# Mutating a minibinder against a DUF305 protein

The target is a DUF305 domain-containing protein from Prochlorothrix hollandica.

Target sequence: MMGVHGHGTMTMDLGPHDATFDLRFIDAMVPHHQGAVVMAQQVLDKSQRSQVRDLAQAIIDAQEQEISQMQQWRQTWYPDASPEAMMYDTVSGRDAPMGDDIHQSMMMREDLGPAGDQFDLRFLQAMIPHHEGALAMAQQVLAKSDRPEMLQLANGILASQQQEIDQMIQWQRDWYPEGR

Starting binder: SDELIERYAERFIEELRKEDPDISPRRIKAVYEFVKFVLRVVEKFRENGLGESYVLSPHYINNIRFFLIFFFGLDEDLFDYFIEILKEFYGER

In silico complex, binder last:
């Protein structure tokens, strides 16, 4: 199989260290954050565990603030950029519109189902890999952005979301040993 | 261990290069770092006594699939191969 050949899907290594790397990062990370907020809201609606509800509220608070911050940076740094989210197209070597399907896919949101004893497990199982995606994107910033604001955001994501992954793994161990 | 994680990640990268000989070093590095993040979490699952069913849960598998296929542009055969790598890695002692 030869890699991606312009199937209408982005090739999303977020592209090279160039003038619009930060634009592509923002345009991937904002929908990704929005997906985390959607899942965390389900926790506030359905979870009975105060620890999980506290984490969900913290995710909502932090990630909504980060979304607003990234959107403000986008407007300030790239005032002439398309309102459509941009991605890097490795075939053309240029930025290209992400498109609605890919944009929705970047959210990586899940319907966690009904309240009940297994709801928190479904949240933990969905949010751990979701956080891994955020870490992967933030790691690229350290090599590919020159803006102090971006470096500070990425370092914050790397530290806080790794800590949250560790906590969520511990909760799975404590509450759901042996898969239940 | 970091050495074991790197060895399994390198096995995946060798297959990726075979399937896409023209892949850029930048994309190789991004895929390599993602694969290592995944293997580190799998190692934490094992160290905490969490069974293989957590690694193979639909939630976790679908996230890996999204990143390998949608985000990195790899094909289904490479995704399937990575899942076999995860299973082998989980079974290591």
């Amino acid at each position: 199989m030869m890699g991606v050949h312009g199937h209408g899907t982005m090739t999303m290594d977020l592209g090279p260290h160039d003038a619009t790397f930060d634009l592509r990062f923002i345009d991937a990370m904002v929908p990704h954050h929005q997906g985390a907020v959607v899942m965390a809201q389900q926790v506030l609606d359905k979870s009975q565990r105060s620890q999980v509800r506290d984490l969900a509220q913290a995710i909502i608070d932090a990630q909504e603030q980060e979304i607003s911050q990234m959107q403000q940076w986008r407007q300030t740094w790239y005032p002439d950029a398309s309102p459509e989210a941009m991605m890097y197209d490795t075939v053309s070597g240029r930025d290209a519109p992400m498109g609605d399907d890919i944009h929705q896919s970047m959210m990586m949101r899940e319907d966690l189902g009904p309240a009940g004893d297994q709801f928190d497990l479904r949240f933990l199982q969905a949010m751990i890999p979701h956080h891994e995606g955020a870490l992967a994107m933030a790691q690229q910033v350290l090599a590919k952005s020159d803006r102090p604001e971006m470096l500070q955001l990425a370092n914050g994501i790397l530290a806080s979301q790794q800590q949250e992954i560790d906590q969520m793994i511990q909760w799975q161990r404590d509450w759901y040993p042996e898969g239940r | 261990s970091d050495e074991l994680i790197e060895r399994y990640a390198e096995r995946f990268i060798e297959e990726l290069r075979k399937e896409d000989p023209d892949i850029s070093p930048r994309r190789i590095k991004a895929v390599y770092e993602f694969v290592k993040f995944v293997l580190r979490v799998v190692e934490k699952f094992r160290e905490n006594g969490l069974g293989e069913s957590y690694v193979l849960s639909p939630h976790y598998i679908n996230n890996i699939r999204f990143f390998l296929i949608f985000f990195f542009g790899l094909d289904e055969d490479l995704f399937d191969y990575f899942i076999e790598i995860l299973k082998e890695f989980y079974g290591e002692r």

Nothing here is measured in a lab: the structures and the effect of every mutation are computed predictions.

## 1. K44->H and F67->D

The binder with K44->H and F67->D is expected to bind less avidly than the starting sequence, which remains the working design. Originally, K44 on binder helix 2 forms a salt bridge with target D166 and touches I169, while F67 on helix 4 rests against target M108 and G133. The variant has no reliable pose. Weakening the salt bridge or putting a charge on a nonpolar patch could each be responsible.

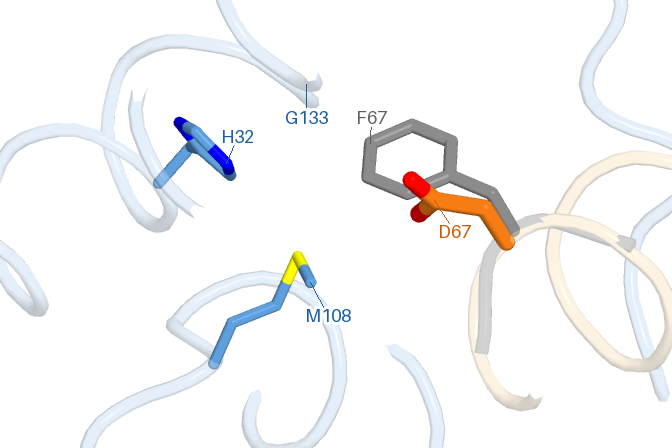
F67->D, laid onto the earlier pose near target H32, M108 and G133, with the old side chain gray, the new one orange and target residues blue. Throughout, dashed lines are the polar contacts of just the one model drawn; a bond that most other predictions lack is treated as absent in the text.

## 2. F66->E

The F66->E variant, modelled with the target, is seemingly a weaker binder. F66, on helix 4, lies against target S105, M106 and M108, but with glutamate there the binder cannot be placed confidently. A carboxylate is probably a poor partner for two oily methionines.

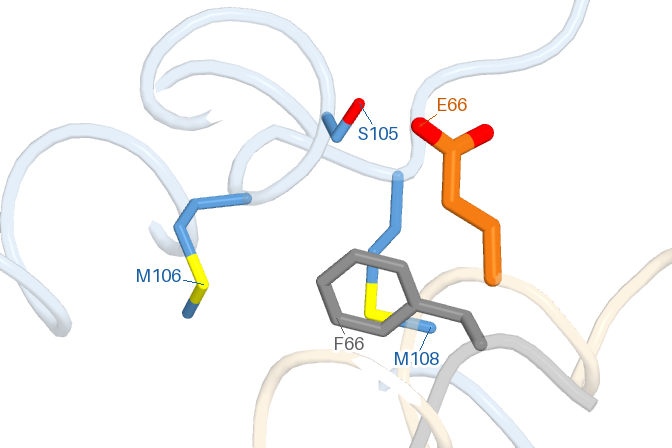
F66->E, laid onto the earlier pose beside target S105, M106 and M108.

## 3. F66->L

F66->L seems to hurt predicted binding badly. Again no dependable pose emerges. Since leucine is also hydrophobic, the target's methionine patch may need the size or flat face of the aromatic ring.

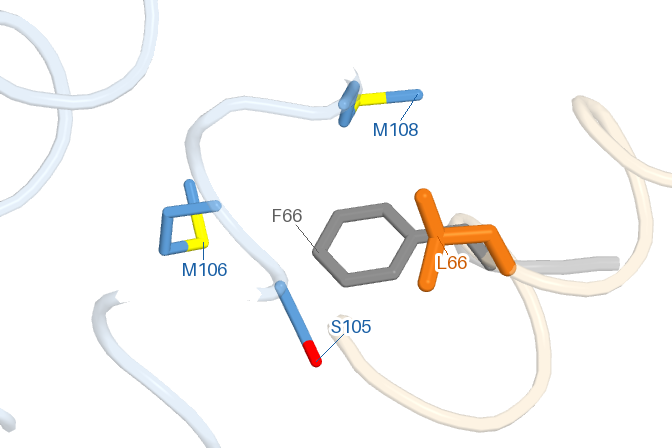
F66->L, overlaid on the earlier pose with target S105, M106 and M108.

## 4. E19->R and D75->W

With E19->R and D75->W, the binder is predicted to bind far less avidly. E19 on helix 1 only grazes target M1, and binder loop residue D75 has no consistent partner, yet the variant lacks a reliable pose. The contacts do not explain this loss.

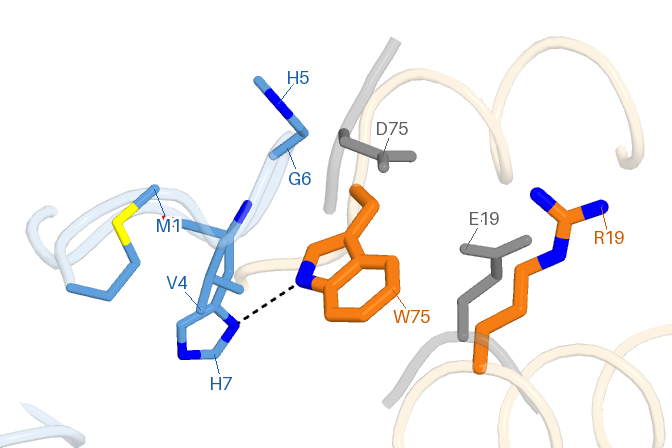
D75->W and E19->R, with target M1, V4, H5, G6 and H7.

## 5. R26->Y and F34->Y

Modelled in the complex, the variant with R26->Y and F34->Y is seemingly a much stronger binder, and it becomes the working design. Both positions lie on helix 2. R26 forms a salt bridge with target D13 but also sits near the like charge of target K144. Y26 gives up the bridge while still lying against target G15, P16 and K144. Y34 touches target A136, as phenylalanine does.

Elsewhere, binder E33 gains contact with target Q139, and binder N63 loses its hydrogen bond to the backbone of target P129. Relief of charge repulsion is a plausible benefit, but neither mutation can be credited alone.

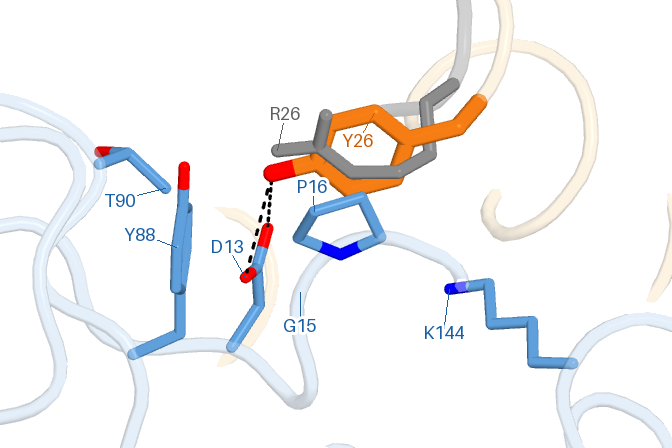
R26->Y, with target D13, G15, P16, Y88, T90 and K144.

## 6. V38->A and N62->K

Together, V38->A and N62->K seem to hurt predicted binding greatly. V38 on helix 2 just brushes target E132, whereas A38 hydrogen bonds to it through the binder backbone. Position 62 on helix 4 has no steady partner either way, and binder Y54 gains contact with target L121. These small gains leave the decline unexplained.

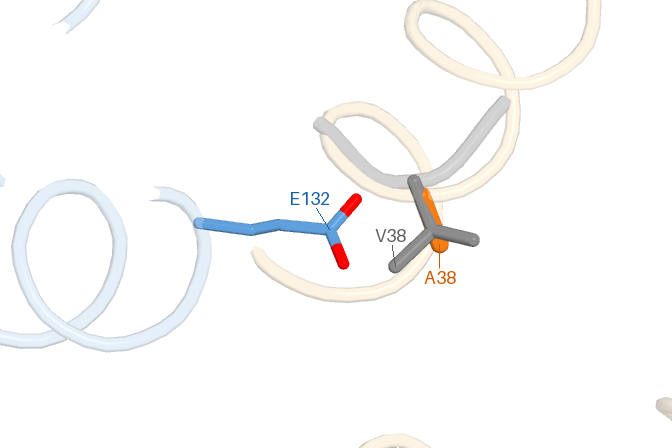
V38->A beside target E132.

## 7. F67->Y

The binder with F67->Y is expected to bind far less avidly than the working design. The ring still meets target M108 and G133 and adds a hydrogen bond to target H32, while the backbone of binder G51 gains one to target E178. Burying a hydroxyl may cost more than its bond repays, so extra hydrogen bonds need not mean a better design.

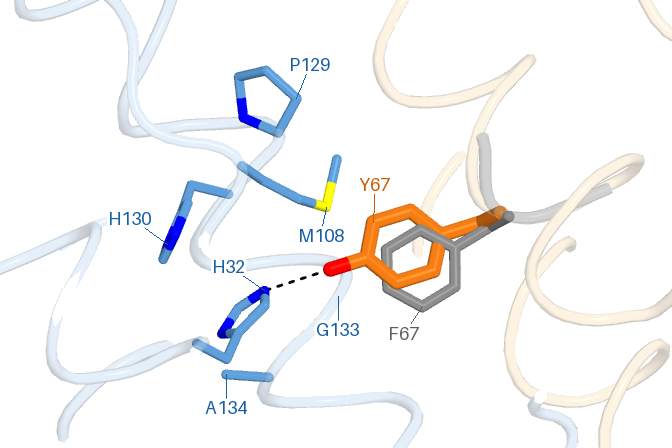
F67->Y, with target H32, M108, P129, H130, G133 and A134.

## 8. I64->R

The modelled I64->R variant is seemingly a stronger binder and is carried forward. I64 on helix 4 has no lasting target contact, but arginine reaches target E132 to form a salt bridge. Binder Y60 gives up its packing and hydrogen bond with that glutamate and meets target Q125. Binder R27 and F45 gain contacts with target D13 and Q172, respectively. The new charge pair probably outweighs what Y60 loses.

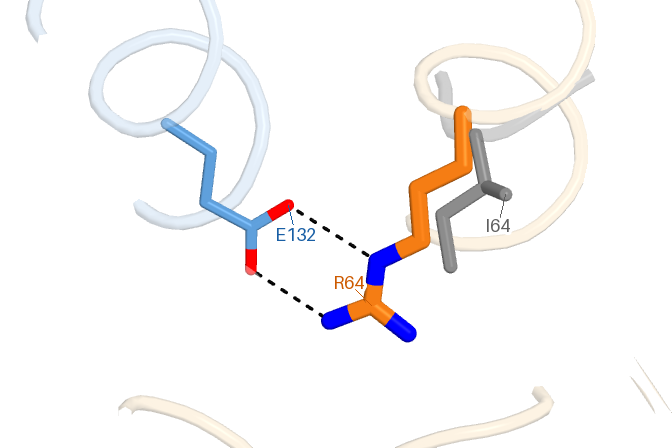
I64->R beside target E132.

## 9. V41->T

V41->T seems not to matter for predicted binding and is not kept. V41 on helix 2 touches target E132 and I165. The similarly shaped threonine adds a hydrogen bond to E132 but leaves I165, and binder Y54 loses its contacts with target Q172 and G179. The gains and losses may cancel.

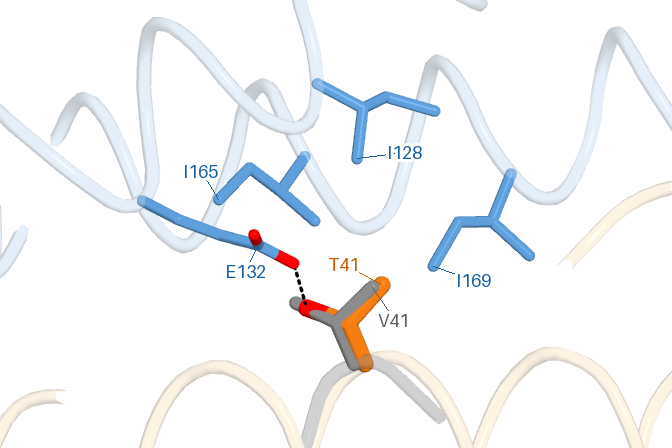
V41->T, with target I128, E132, I165 and I169.

## 10. F70->M

The binder with F70->M is predicted to bind more avidly and becomes the working design. F70 leans on target I102, whereas methionine only skims target M10 and M12. Binder Y26 gains a hydrogen bond to target D13 as binder F71 loses a backbone bond to it, and binder S57 gains a hydrogen bond to target Q125. The benefit may be indirect, with a flexible side chain letting the interface settle differently.

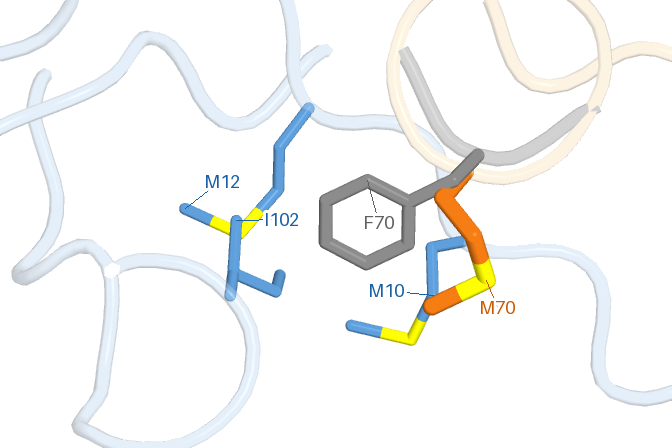
F70->M, with target M10, M12 and I102.

## 11. E33->Q and F66->E

The variant with E33->Q and F66->E is, as modelled, a much weaker binder. In the working design, E33 on helix 2 touches target Q139, and F66 covers target S105, M106 and M108. The variant has no trustworthy pose. Variant 2 makes F66->E the likelier cause, leaving the effect of E33->Q unknown.

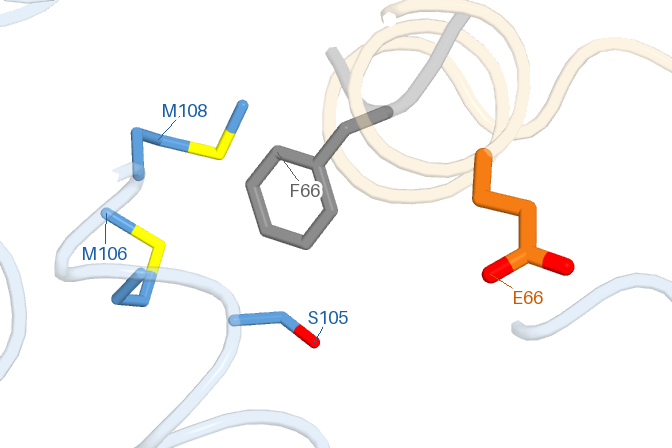
F66->E, placed on the earlier pose near target S105, M106 and M108.

## 12. Y54->L and N63->G

Y54->L with N63->G seems to hurt predicted binding severely, and the pose becomes uncertain. Y54 on helix 3 touches target L121, E178 and G179 and hydrogen bonds to the target backbone at Y176, G179 and R180. N63 on helix 4 sits against target M108 and P129. Leucine lacks the ring and hydroxyl, while glycine removes a side chain and tends to loosen helices, so either could do the damage.

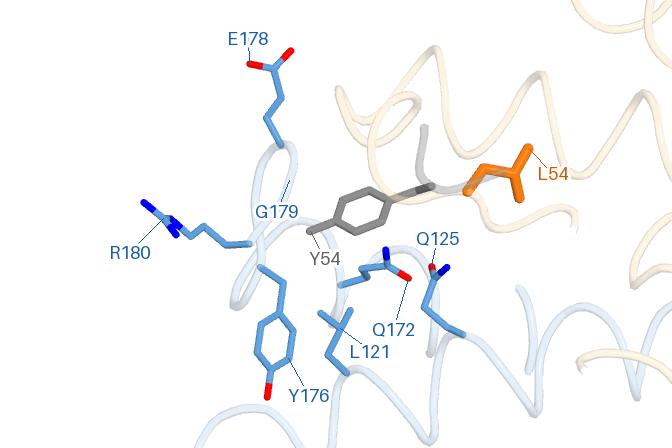
Y54->L, laid onto the earlier pose with target L121, Q125, Q172, Y176, E178, G179 and R180.

## 13. F66->E

With F66->E alone, the binder is expected to bind far less avidly than the current working design. The ring that covers target S105, M106 and M108 is gone, and no reliable pose remains. Gains elsewhere apparently cannot replace it, and this mutation could account for variant 11 by itself.

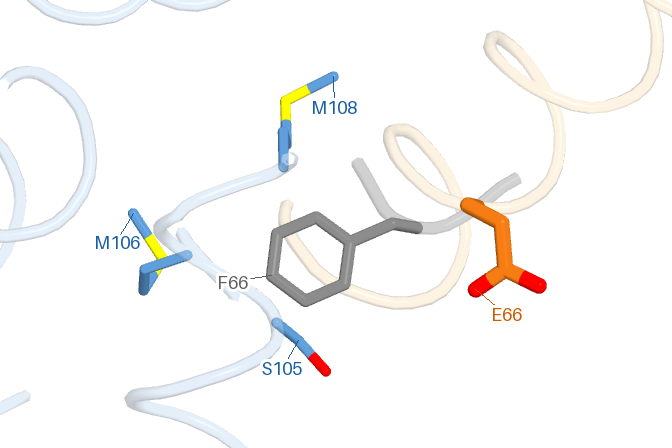
F66->E, with target S105, M106 and M108.

## 14. F37->I

The F37->I variant, modelled with the target, is seemingly no different as a binder, so phenylalanine stays. On helix 2, F37 contacts target L135, A136 and Q139. Isoleucine keeps the first two and trades Q139 for E132. Binder Y54 loses contact with target L121, and binder S57 loses its bond to target Q125. Hydrophobic bulk may be enough at position 37.

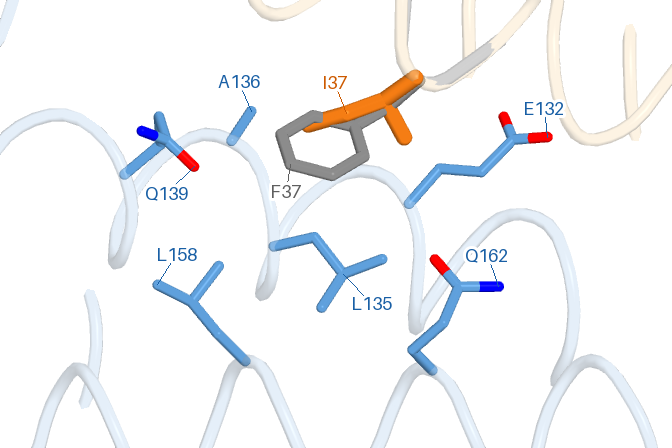
F37->I, with target E132, L135, A136, Q139, L158 and Q162.

## 15. V41->T

V41->T, now alongside M70, again seems not to matter for predicted binding, and valine stays. Threonine exchanges packing against target E132 for a hydrogen bond to it, while binder H59 loses contact with target A126. The site appears to accept either small, branched side chain.

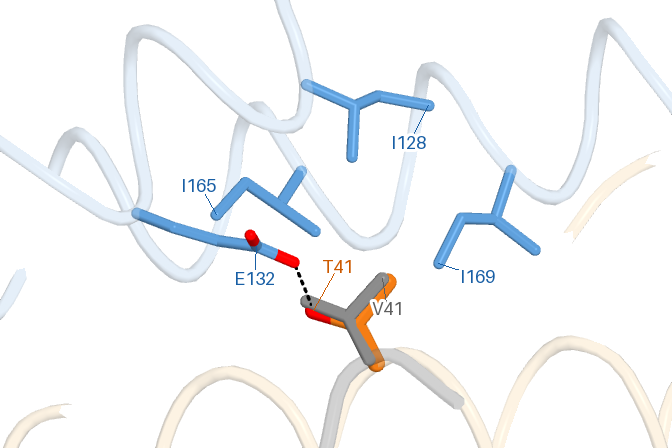
V41->T near target I128, E132, I165 and I169.

## 16. D77->N

The binder with D77->N is predicted to bind about as avidly as the working design, which is unchanged. Neither residue at this helix 5 position contacts the target steadily, consistent with the charge being dispensable.

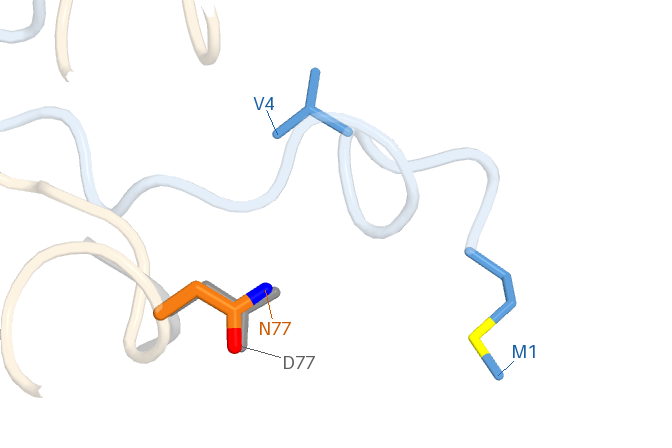
D77->N, with target M1 and V4.

## 17. D77->E

The modelled D77->E variant is seemingly a weaker binder and is dropped. Glutamate keeps the charge and adds one methylene group but, like aspartate, has no steady target partner. The contacts offer no explanation.

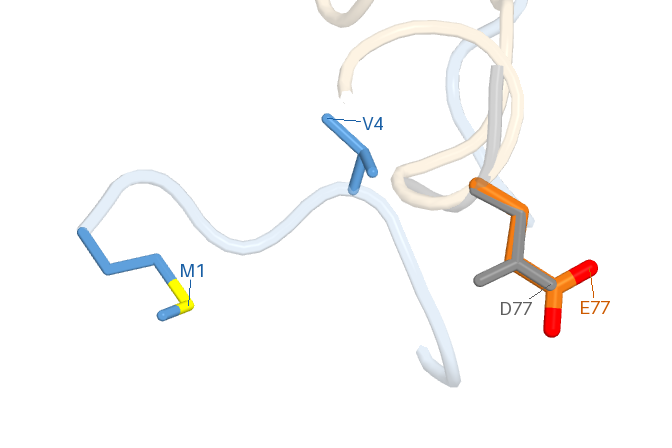
D77->E, with target M1 and V4.

## What this target wants from a binder

The best design carries R26->Y, F34->Y, I64->R and F70->M. It is predicted to bind far better than the start, with a confidently modelled interface.

Final binder: SDELIERYAERFIEELRKEDPDISPYRIKAVYEYVKFVLRVVEKFRENGLGESYVLSPHYINNRRFFLIMFFGLDEDLFDYFIEILKEFYGER

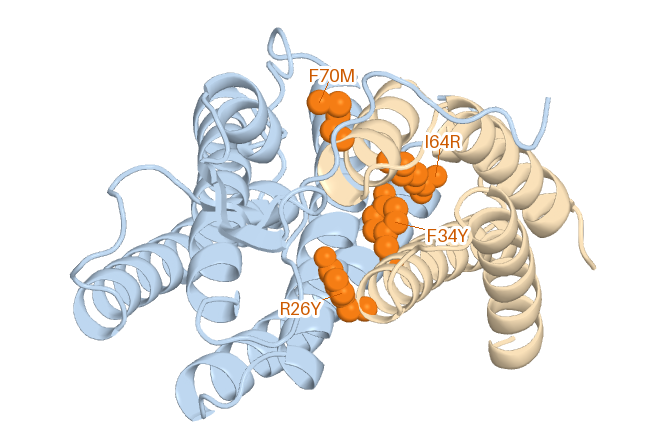
The whole final complex, with the target pale blue, the binder pale orange and side chains that differ from the start as orange spheres.

On binder helix 4, the predictions favor phenylalanine at 66, against target M106 and M108, and at 67, against target G133. They also favor arginine at 64 to pair with target E132, and flexible methionine at 70.

On helix 2, they favor tyrosines at 26 and 34, tested only together. Position 37 accepts either hydrophobic residue tried, and 41 accepts valine or threonine. Binder K44, Y54 and N63 supply a salt bridge, hydrogen bonds to the target backbone and close packing, respectively. They look worth keeping, although none is mutated alone.

The predictions argue against glutamate or leucine at binder position 66 and against added polarity at 67. They also discourage treating positions with little target contact as free to change, since even the conservative D77->E lowers predicted binding.